Student: The target is pyocin activator protein PrtN: MMTVPFANSSIASLISVKFNHAPLISVVDIAVEYLGLTPSTAKRKARNNELPFPVFRLSDSQKAPWLVTFEHFVEYVERVASMSHNDWICMQC
The starting antibody Fv, with each chain numbered sequentially, is: VH: EVTLKESGPALVKPTQTLTLTCTFSGFSLATEKVIAGWIRQPPGKALEWLANILYDDNKFYNPSLKNRLTISKDTSKNQVVLTMTNMDPVDTATYYCARENLFSFDVWGQGTMVTVSS VL: DIQMTQSPSSLSASVGDRVTITCLASEDIMFFLAWYQQKPGKAPKLLIYAASRLQSGVPSRFSGSGSGTDYTLTISSLQPEDFATYYCQQGVYYPFTFGGGTKVEIK

Folding the sequences together gives this model.
Amino acid sequence: MMTVPFANSSIASLISVKFNHAPLISVVDIAVEYLGLTPSTAKRKARNNELPFPVFRLSDSQKAPWLVTFEHFVEYVERVASMSHNDWICMQC
Amino acid sequence: EVTLKESGPALVKPTQTLTLTCTFSGFSLATEKVIAGWIRQPPGKALEWLANILYDDNKFYNPSLKNRLTISKDTSKNQVVLTMTNMDPVDTATYYCARENLFSFDVWGQGTMVTVSS
Amino acid sequence: DIQMTQSPSSLSASVGDRVTITCLASEDIMFFLAWYQQKPGKAPKLLIYAASRLQSGVPSRFSGSGSGTDYTLTISSLQPEDFATYYCQQGVYYPFTFGGGTKVEIK
Repeated sequence: MMTVPFANSSIASLISVKFNHAPLISVVDIAVEYLGLTPSTAKRKARNNELPFPVFRLSDSQKAPWLVTFEHFVEYVERVASMSHNDWICMQC
Repeated sequence: EVTLKESGPALVKPTQTLTLTCTFSGFSLATEKVIAGWIRQPPGKALEWLANILYDDNKFYNPSLKNRLTISKDTSKNQVVLTMTNMDPVDTATYYCARENLFSFDVWGQGTMVTVSS
Repeated sequence: DIQMTQSPSSLSASVGDRVTITCLASEDIMFFLAWYQQKPGKAPKLLIYAASRLQSGVPSRFSGSGSGTDYTLTISSLQPEDFATYYCQQGVYYPFTFGGGTKVEIK
């Protein structure tokens, strides 16, 4: 595997590519792929404001998807990555 | 060195609204990305998380308190404010403000005891 | 809500003893677990974050371990200043929740 992330590469850039540069990302997609939740559990947690990032719907319809802004999701991922990075740095001590 | 100090009334009557203020020292809420929260502890009982406010002003509340809570930030005064409506004697507790870092609370205020009684 | 169950609720131990406190979460909390020490009349003090990471300034006799739903705080050699109540807390989903506490008394 080639490991050449250039200076412009970042977690934000990689996430942006993954979601086709969308400013709003499906909470269900994130939950299934990254949080290991079923779609029904993801919807319940979104409805109950239990997810660790802000979520919303664009309309009152029960069929409207739960969404998170790209910015809020990236900020959450960076905090989680920072927690793991601090562990890695300390292990190198 | 970051310190937090809670202020507010020591005694509140039932049904009244409680307002607590947390003042940060050694850290600027205007320029630093900080997550602040409130936690309470009834006498002799366990800790209960109440609310967090994120640096972008997004807010999260304990649903067991059924919209009684409002958390806000006044960066000009370097303060975080918690408002709790319809106080009841079961809400008697020590109230702490704390800084959340990496999903845990790494700096705590000394706490302020709030008694709710007639 | 994720329920956090601590055991034991209290224990008595002698200076120099190895003390183990457990915290059981009602669902996988993925190492998003903190341990706090609280002495009477004082605010809680963070000991361990991310399940196993020692907070700056905390003595190395404190350690944390575990995964999934089962987590443990260990004090390798109990000191007189370790008389306190200990709490676990999950930070994986809101509402953040704490365990019921474990009171450690010096025998």

Tutor: Every structure and binding effect here is computed rather than measured.

Student: Categorise the first step, tryptophan in place of light Tyr94: affinity-enhancing, affinity-reducing or affinity-neutral.

Tutor: Affinity-reducing, by prediction. The tyrosine rests against target Glu50 and Pro52, and its backbone hydrogen-bonds to that of Glu50. Tryptophan yields no reliable model of the complex, perhaps because its larger ring fits poorly. The starting design remains the incumbent.

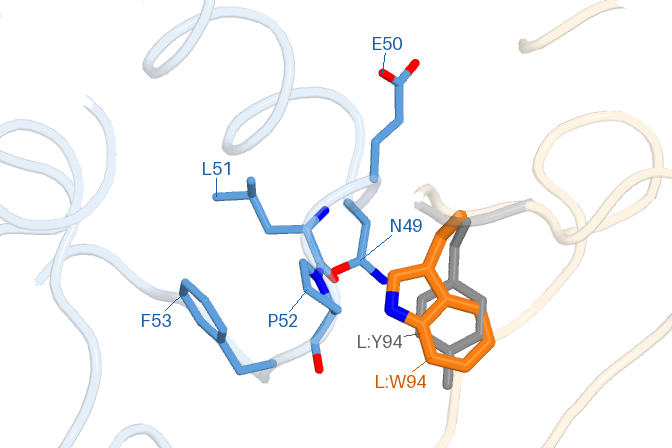
Tryptophan (orange) in place of light Tyr94 (gray), overlaid on the earlier pose beside target Glu50 and Pro52 (blue). Here and below, any dashes link polar atoms that lie close in one sampled model; the text follows the consensus of the predictions, so the two can differ.

Student: What does lysine in place of light Tyr93 do to affinity?

Tutor: It is predicted to lower it. The tyrosine lies against target Lys45, Leu51 and Pro52, whereas the variant cannot be placed with confidence. Losing the ring and bringing a positive charge near Lys45 may both hurt. The mutation is dropped.

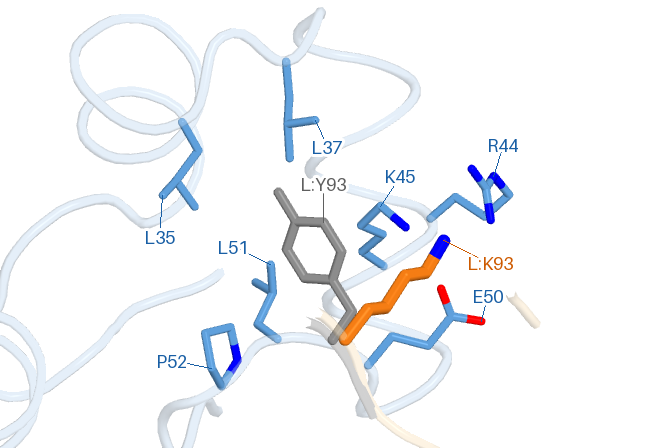
Lysine in place of light Tyr93, overlaid on the earlier pose near target Lys45, Leu51 and Pro52.

Student: Which way does phenylalanine in place of light Tyr93 shift affinity?

Tutor: Upward; predicted affinity rises. The ring keeps its contacts with target Lys45, Leu51 and Pro52 and adds Leu37. Phenylalanine lacks tyrosine's hydroxyl, which may suit this largely nonpolar patch. This variant becomes the incumbent.

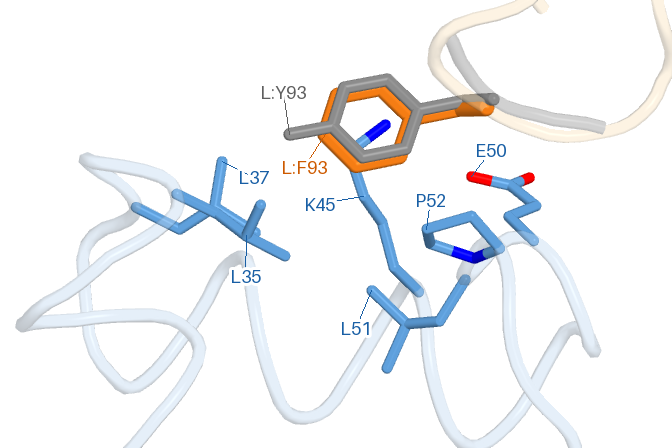
Phenylalanine in place of light Tyr93, with target Leu37, Lys45, Leu51 and Pro52.

Student: How would you categorise arginine in place of light Met30?

Tutor: As affinity-enhancing in the model. Methionine only grazes target Leu35, and arginine grazes both Leu35 and Tyr76. Next door, light Phe31 gains contact with target Met83, so the benefit may come indirectly, from how the loop settles. The mutation is carried forward.

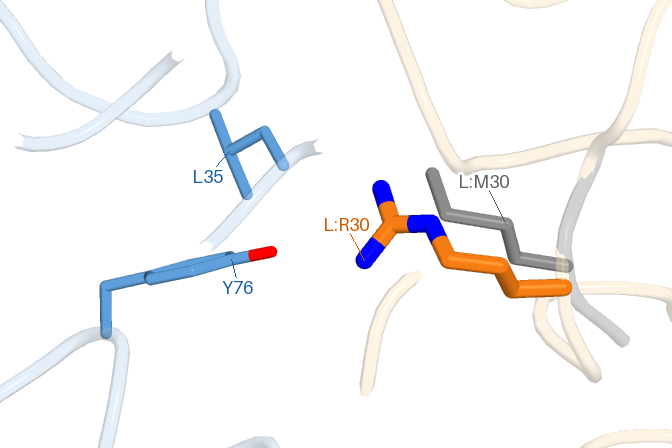
Arginine in place of light Met30, with target Leu35 and Tyr76.

Student: What happens to affinity with tyrosine in place of light Glu27?

Tutor: Predicted affinity falls sharply. This CDR-L1 glutamate forms a salt bridge with target Lys45 in the starting design, though the two hardly meet in the incumbent. With tyrosine, no dependable binding arrangement emerges. Lost charge attraction may contribute, but so faint a contact does not fully explain the drop. Glutamate stays.

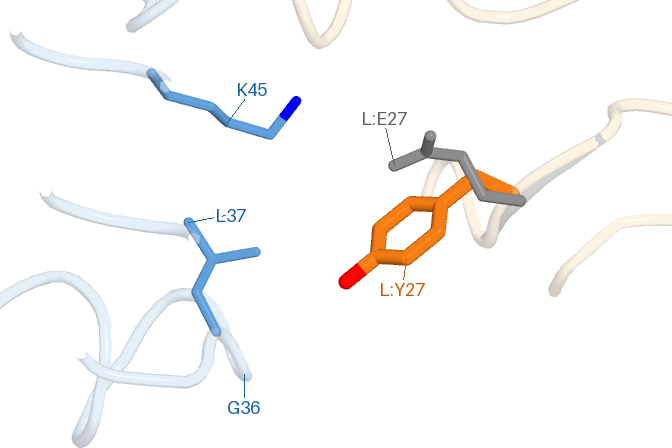
Tyrosine in place of light Glu27, overlaid on the earlier pose near target Leu37 and Lys45.

Student: Predict the direction for tyrosine in place of light Phe32.

Tutor: Downward; affinity is expected to drop. Phenylalanine sits against Tyr76 and Val80 on a target helix. Tyrosine instead hydrogen-bonds to Tyr76 and leans on target Met83. The new bond apparently fails to repay the lost nonpolar packing, so the incumbent stands.

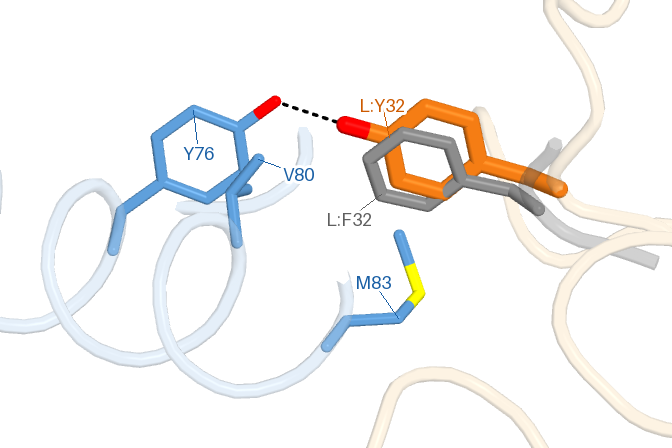
Tyrosine in place of light Phe32, with target Tyr76, Val80 and Met83.

Student: Which category fits tryptophan in place of heavy Leu54?

Tutor: Affinity-enhancing, as computed. This CDR-H2 leucine contacts target Pro54, while tryptophan covers both Phe53 and Pro54. Its broad ring probably buries more of that hydrophobic target loop. The mutation joins light Phe93 and Arg30 in the incumbent.

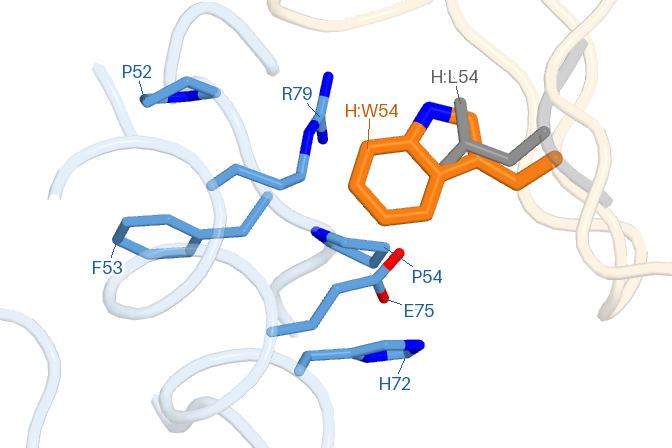
Tryptophan in place of heavy Leu54, with target Phe53 and Pro54.

Student: What does asparagine in place of light Arg53 do?

Tutor: Nothing meaningful; predicted affinity holds steady. The arginine, in CDR-L2, hydrogen-bonds to the backbone of target Met83 and lies along Asn86 and Asp87. Asparagine retains only Asn86, suggesting that the other contacts bring little net benefit. Arginine is kept.

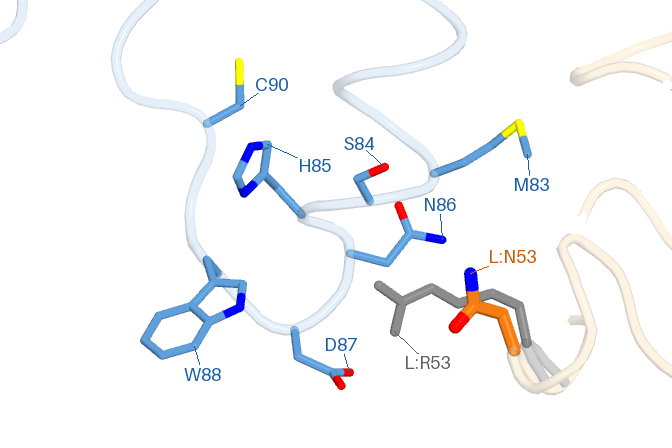
Asparagine in place of light Arg53, with target Met83, Asn86 and Asp87.

Student: In which direction does aspartate in place of light Tyr94 move affinity?

Tutor: Steeply downward, the prediction says. The ring that meets target Glu50 and Pro52 is gone, and the variant has no trustworthy bound structure. A likely reason is lost packing compounded by a negative charge beside Glu50. Tyrosine stays.

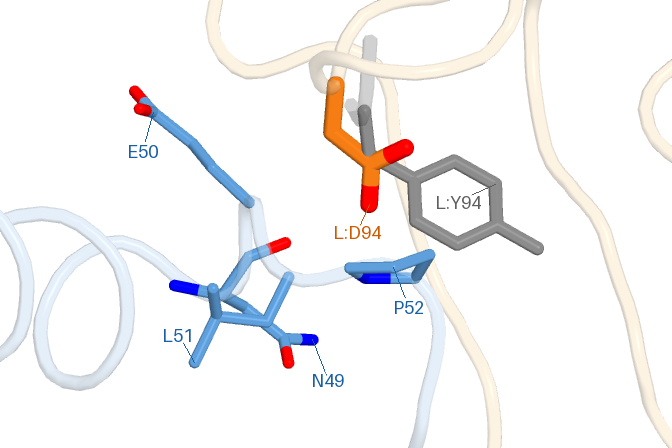
Aspartate in place of light Tyr94, overlaid on the earlier pose near target Glu50 and Pro52.

Student: Categorise glutamine in place of light Arg53.

Tutor: Affinity-neutral, by prediction. Glutamine merely brushes target Met83, giving up arginine's hydrogen bond there and its contacts with Asn86 and Asp87. As with asparagine, those interactions seem dispensable. The incumbent is unchanged.

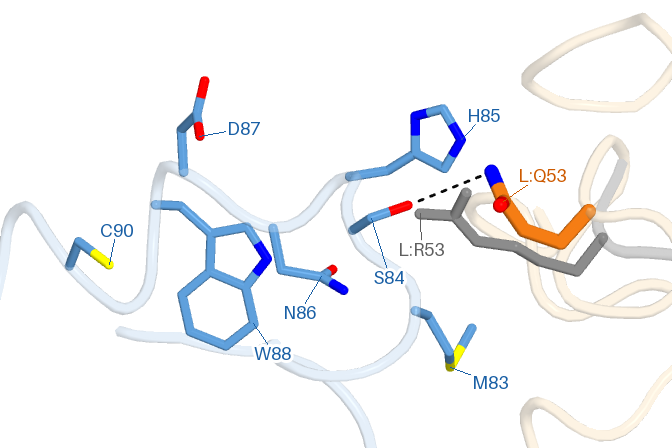
Glutamine in place of light Arg53, with target Met83, Asn86 and Asp87.

Student: What does tyrosine in place of light Val92 do to affinity?

Tutor: Very little; modelled affinity stays level. Valine just reaches target Pro52, and tyrosine skims Leu35, Pro52 and Tyr76. Such glancing contacts presumably bury too little surface to matter. Valine remains.

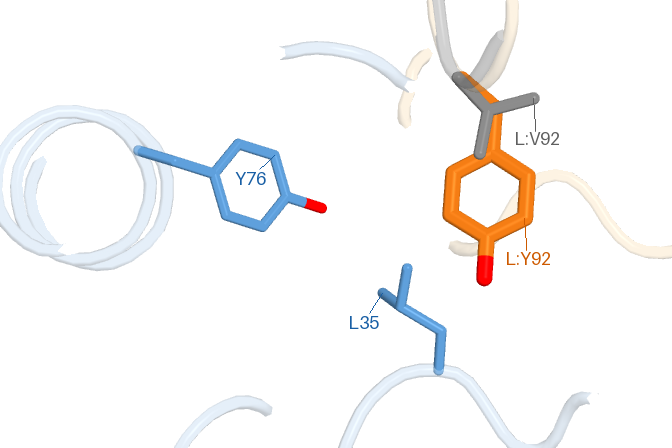
Tyrosine in place of light Val92, with target Leu35 and Tyr76.

Student: Predict the shift for tyrosine in place of light Phe93, reversing the earlier step.

Tutor: Neither direction; computed affinity is about the same. Both rings now contact target Leu37, Lys45, Leu51 and Pro52, and light Arg53 picks up target His85. Phenylalanine's earlier advantage may therefore depend on the surrounding design, since tyrosine also reaches Leu37 here. The incumbent keeps phenylalanine.

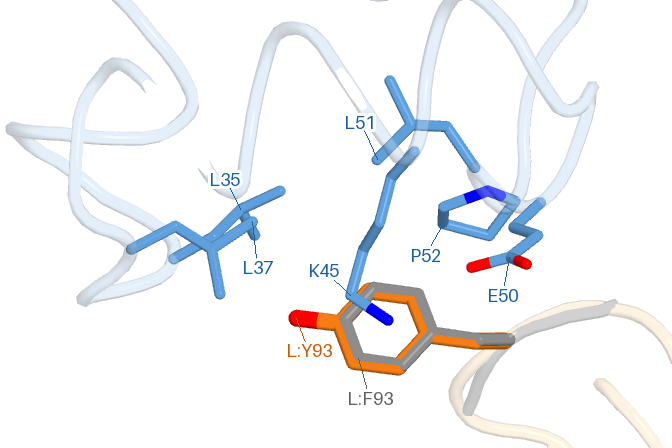
Tyrosine in place of light Phe93, with target Leu37, Lys45, Leu51 and Pro52.

Student: Is asparagine in place of light Tyr94 enhancing, reducing or neutral?

Tutor: Affinity-reducing in the model. Asparagine preserves the backbone bond and packing with target Glu50 and adds a hydrogen bond to the backbone of Leu51, but it loses Pro52. The ring against that proline seems worth more than the added bond, so tyrosine is retained.

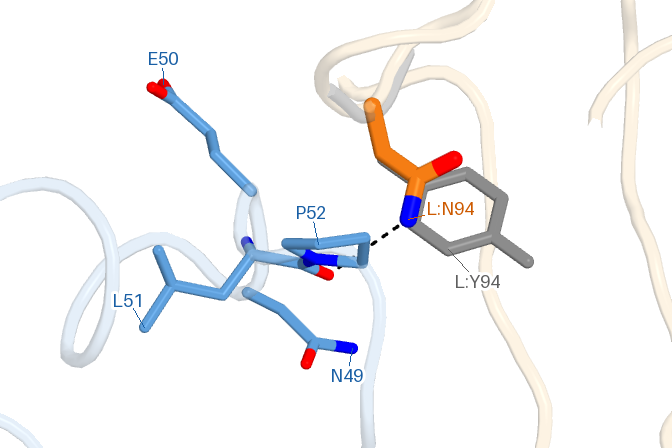
Asparagine in place of light Tyr94, with target Glu50, Leu51 and Pro52.

Student: How does lysine in place of light Ala50 affect affinity?

Tutor: It lowers predicted affinity. Like alanine, lysine touches target Met83, and it adds a hydrogen bond to Ser84. However, light Phe31 and Phe32 both lose contact with Met83, as though the long side chain crowds them away. Alanine stays.

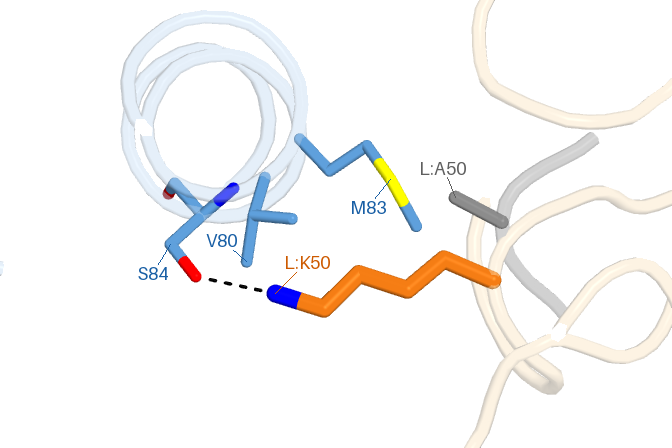
Lysine in place of light Ala50, with target Val80, Met83 and Ser84.

Student: Which way does affinity go with leucine in place of light Phe93?

Tutor: Downward, according to the prediction. Leucine holds on to target Lys45 and Leu51 but loses Leu37 and Pro52. Being hydrophobic appears insufficient without the reach of a ring. The incumbent stands.

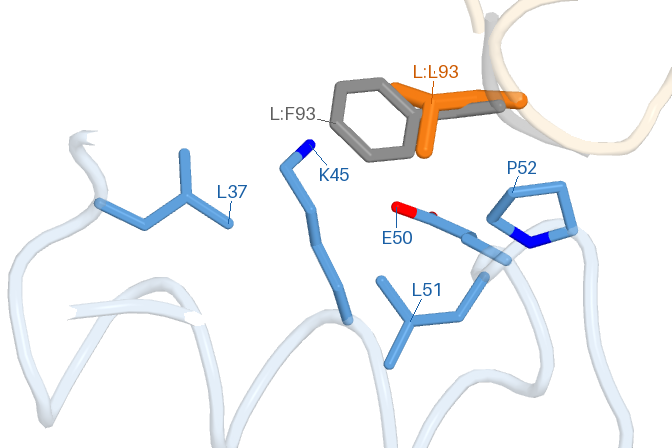
Leucine in place of light Phe93, with target Leu37, Lys45, Leu51 and Pro52.

Student: Which design comes out best overall?

Tutor: The one carrying light Phe93, light Arg30 and heavy Trp54, which is predicted to bind far better than the start: VH: EVTLKESGPALVKPTQTLTLTCTFSGFSLATEKVIAGWIRQPPGKALEWLANIWYDDNKFYNPSLKNRLTISKDTSKNQVVLTMTNMDPVDTATYYCARENLFSFDVWGQGTMVTVSS VL: DIQMTQSPSSLSASVGDRVTITCLASEDIRFFLAWYQQKPGKAPKLLIYAASRLQSGVPSRFSGSGSGTDYTLTISSLQPEDFATYYCQQGVFYPFTFGGGTKVEIK

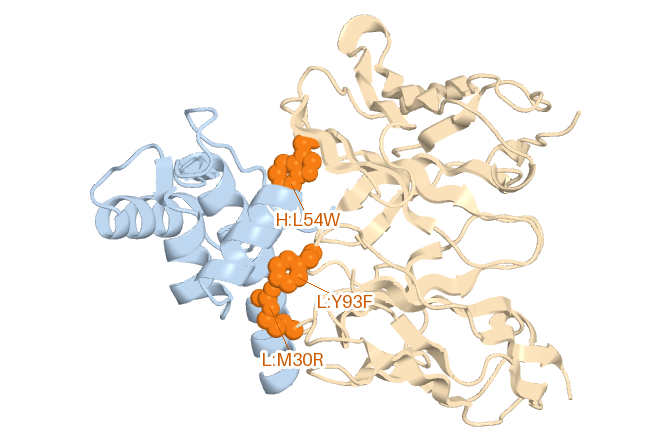
The whole final complex, with the target pale blue, the binder pale orange and the side chains that differ from the start as orange spheres.

Student: So what does this target want from a binder?

Tutor: The predictions favor aromatic rings along the target loop from Glu50 to Pro54: phenylalanine at light 93, where tyrosine does about as well in the final design, tyrosine at light 94 and tryptophan at heavy 54. On the target helix bearing Val80 and Met83, they favor phenylalanine at light 32 and a small alanine at light 50. They also prefer glutamate at light 27, near target Lys45, and arginine over methionine at light 30.

In the final model, heavy Phe60 also lies on that loop, heavy Leu102 and Phe103 cover the helix, and heavy Glu100 forms a salt bridge with target Arg79, though no step tests them. Light 53 and 92 tolerate the mutations tried.

The predictions argue against placing like charges beside target Lys45 or Glu50, removing the rings at light 93 or 94, enlarging the one at light 94, or trading nonpolar packing for an extra hydrogen bond.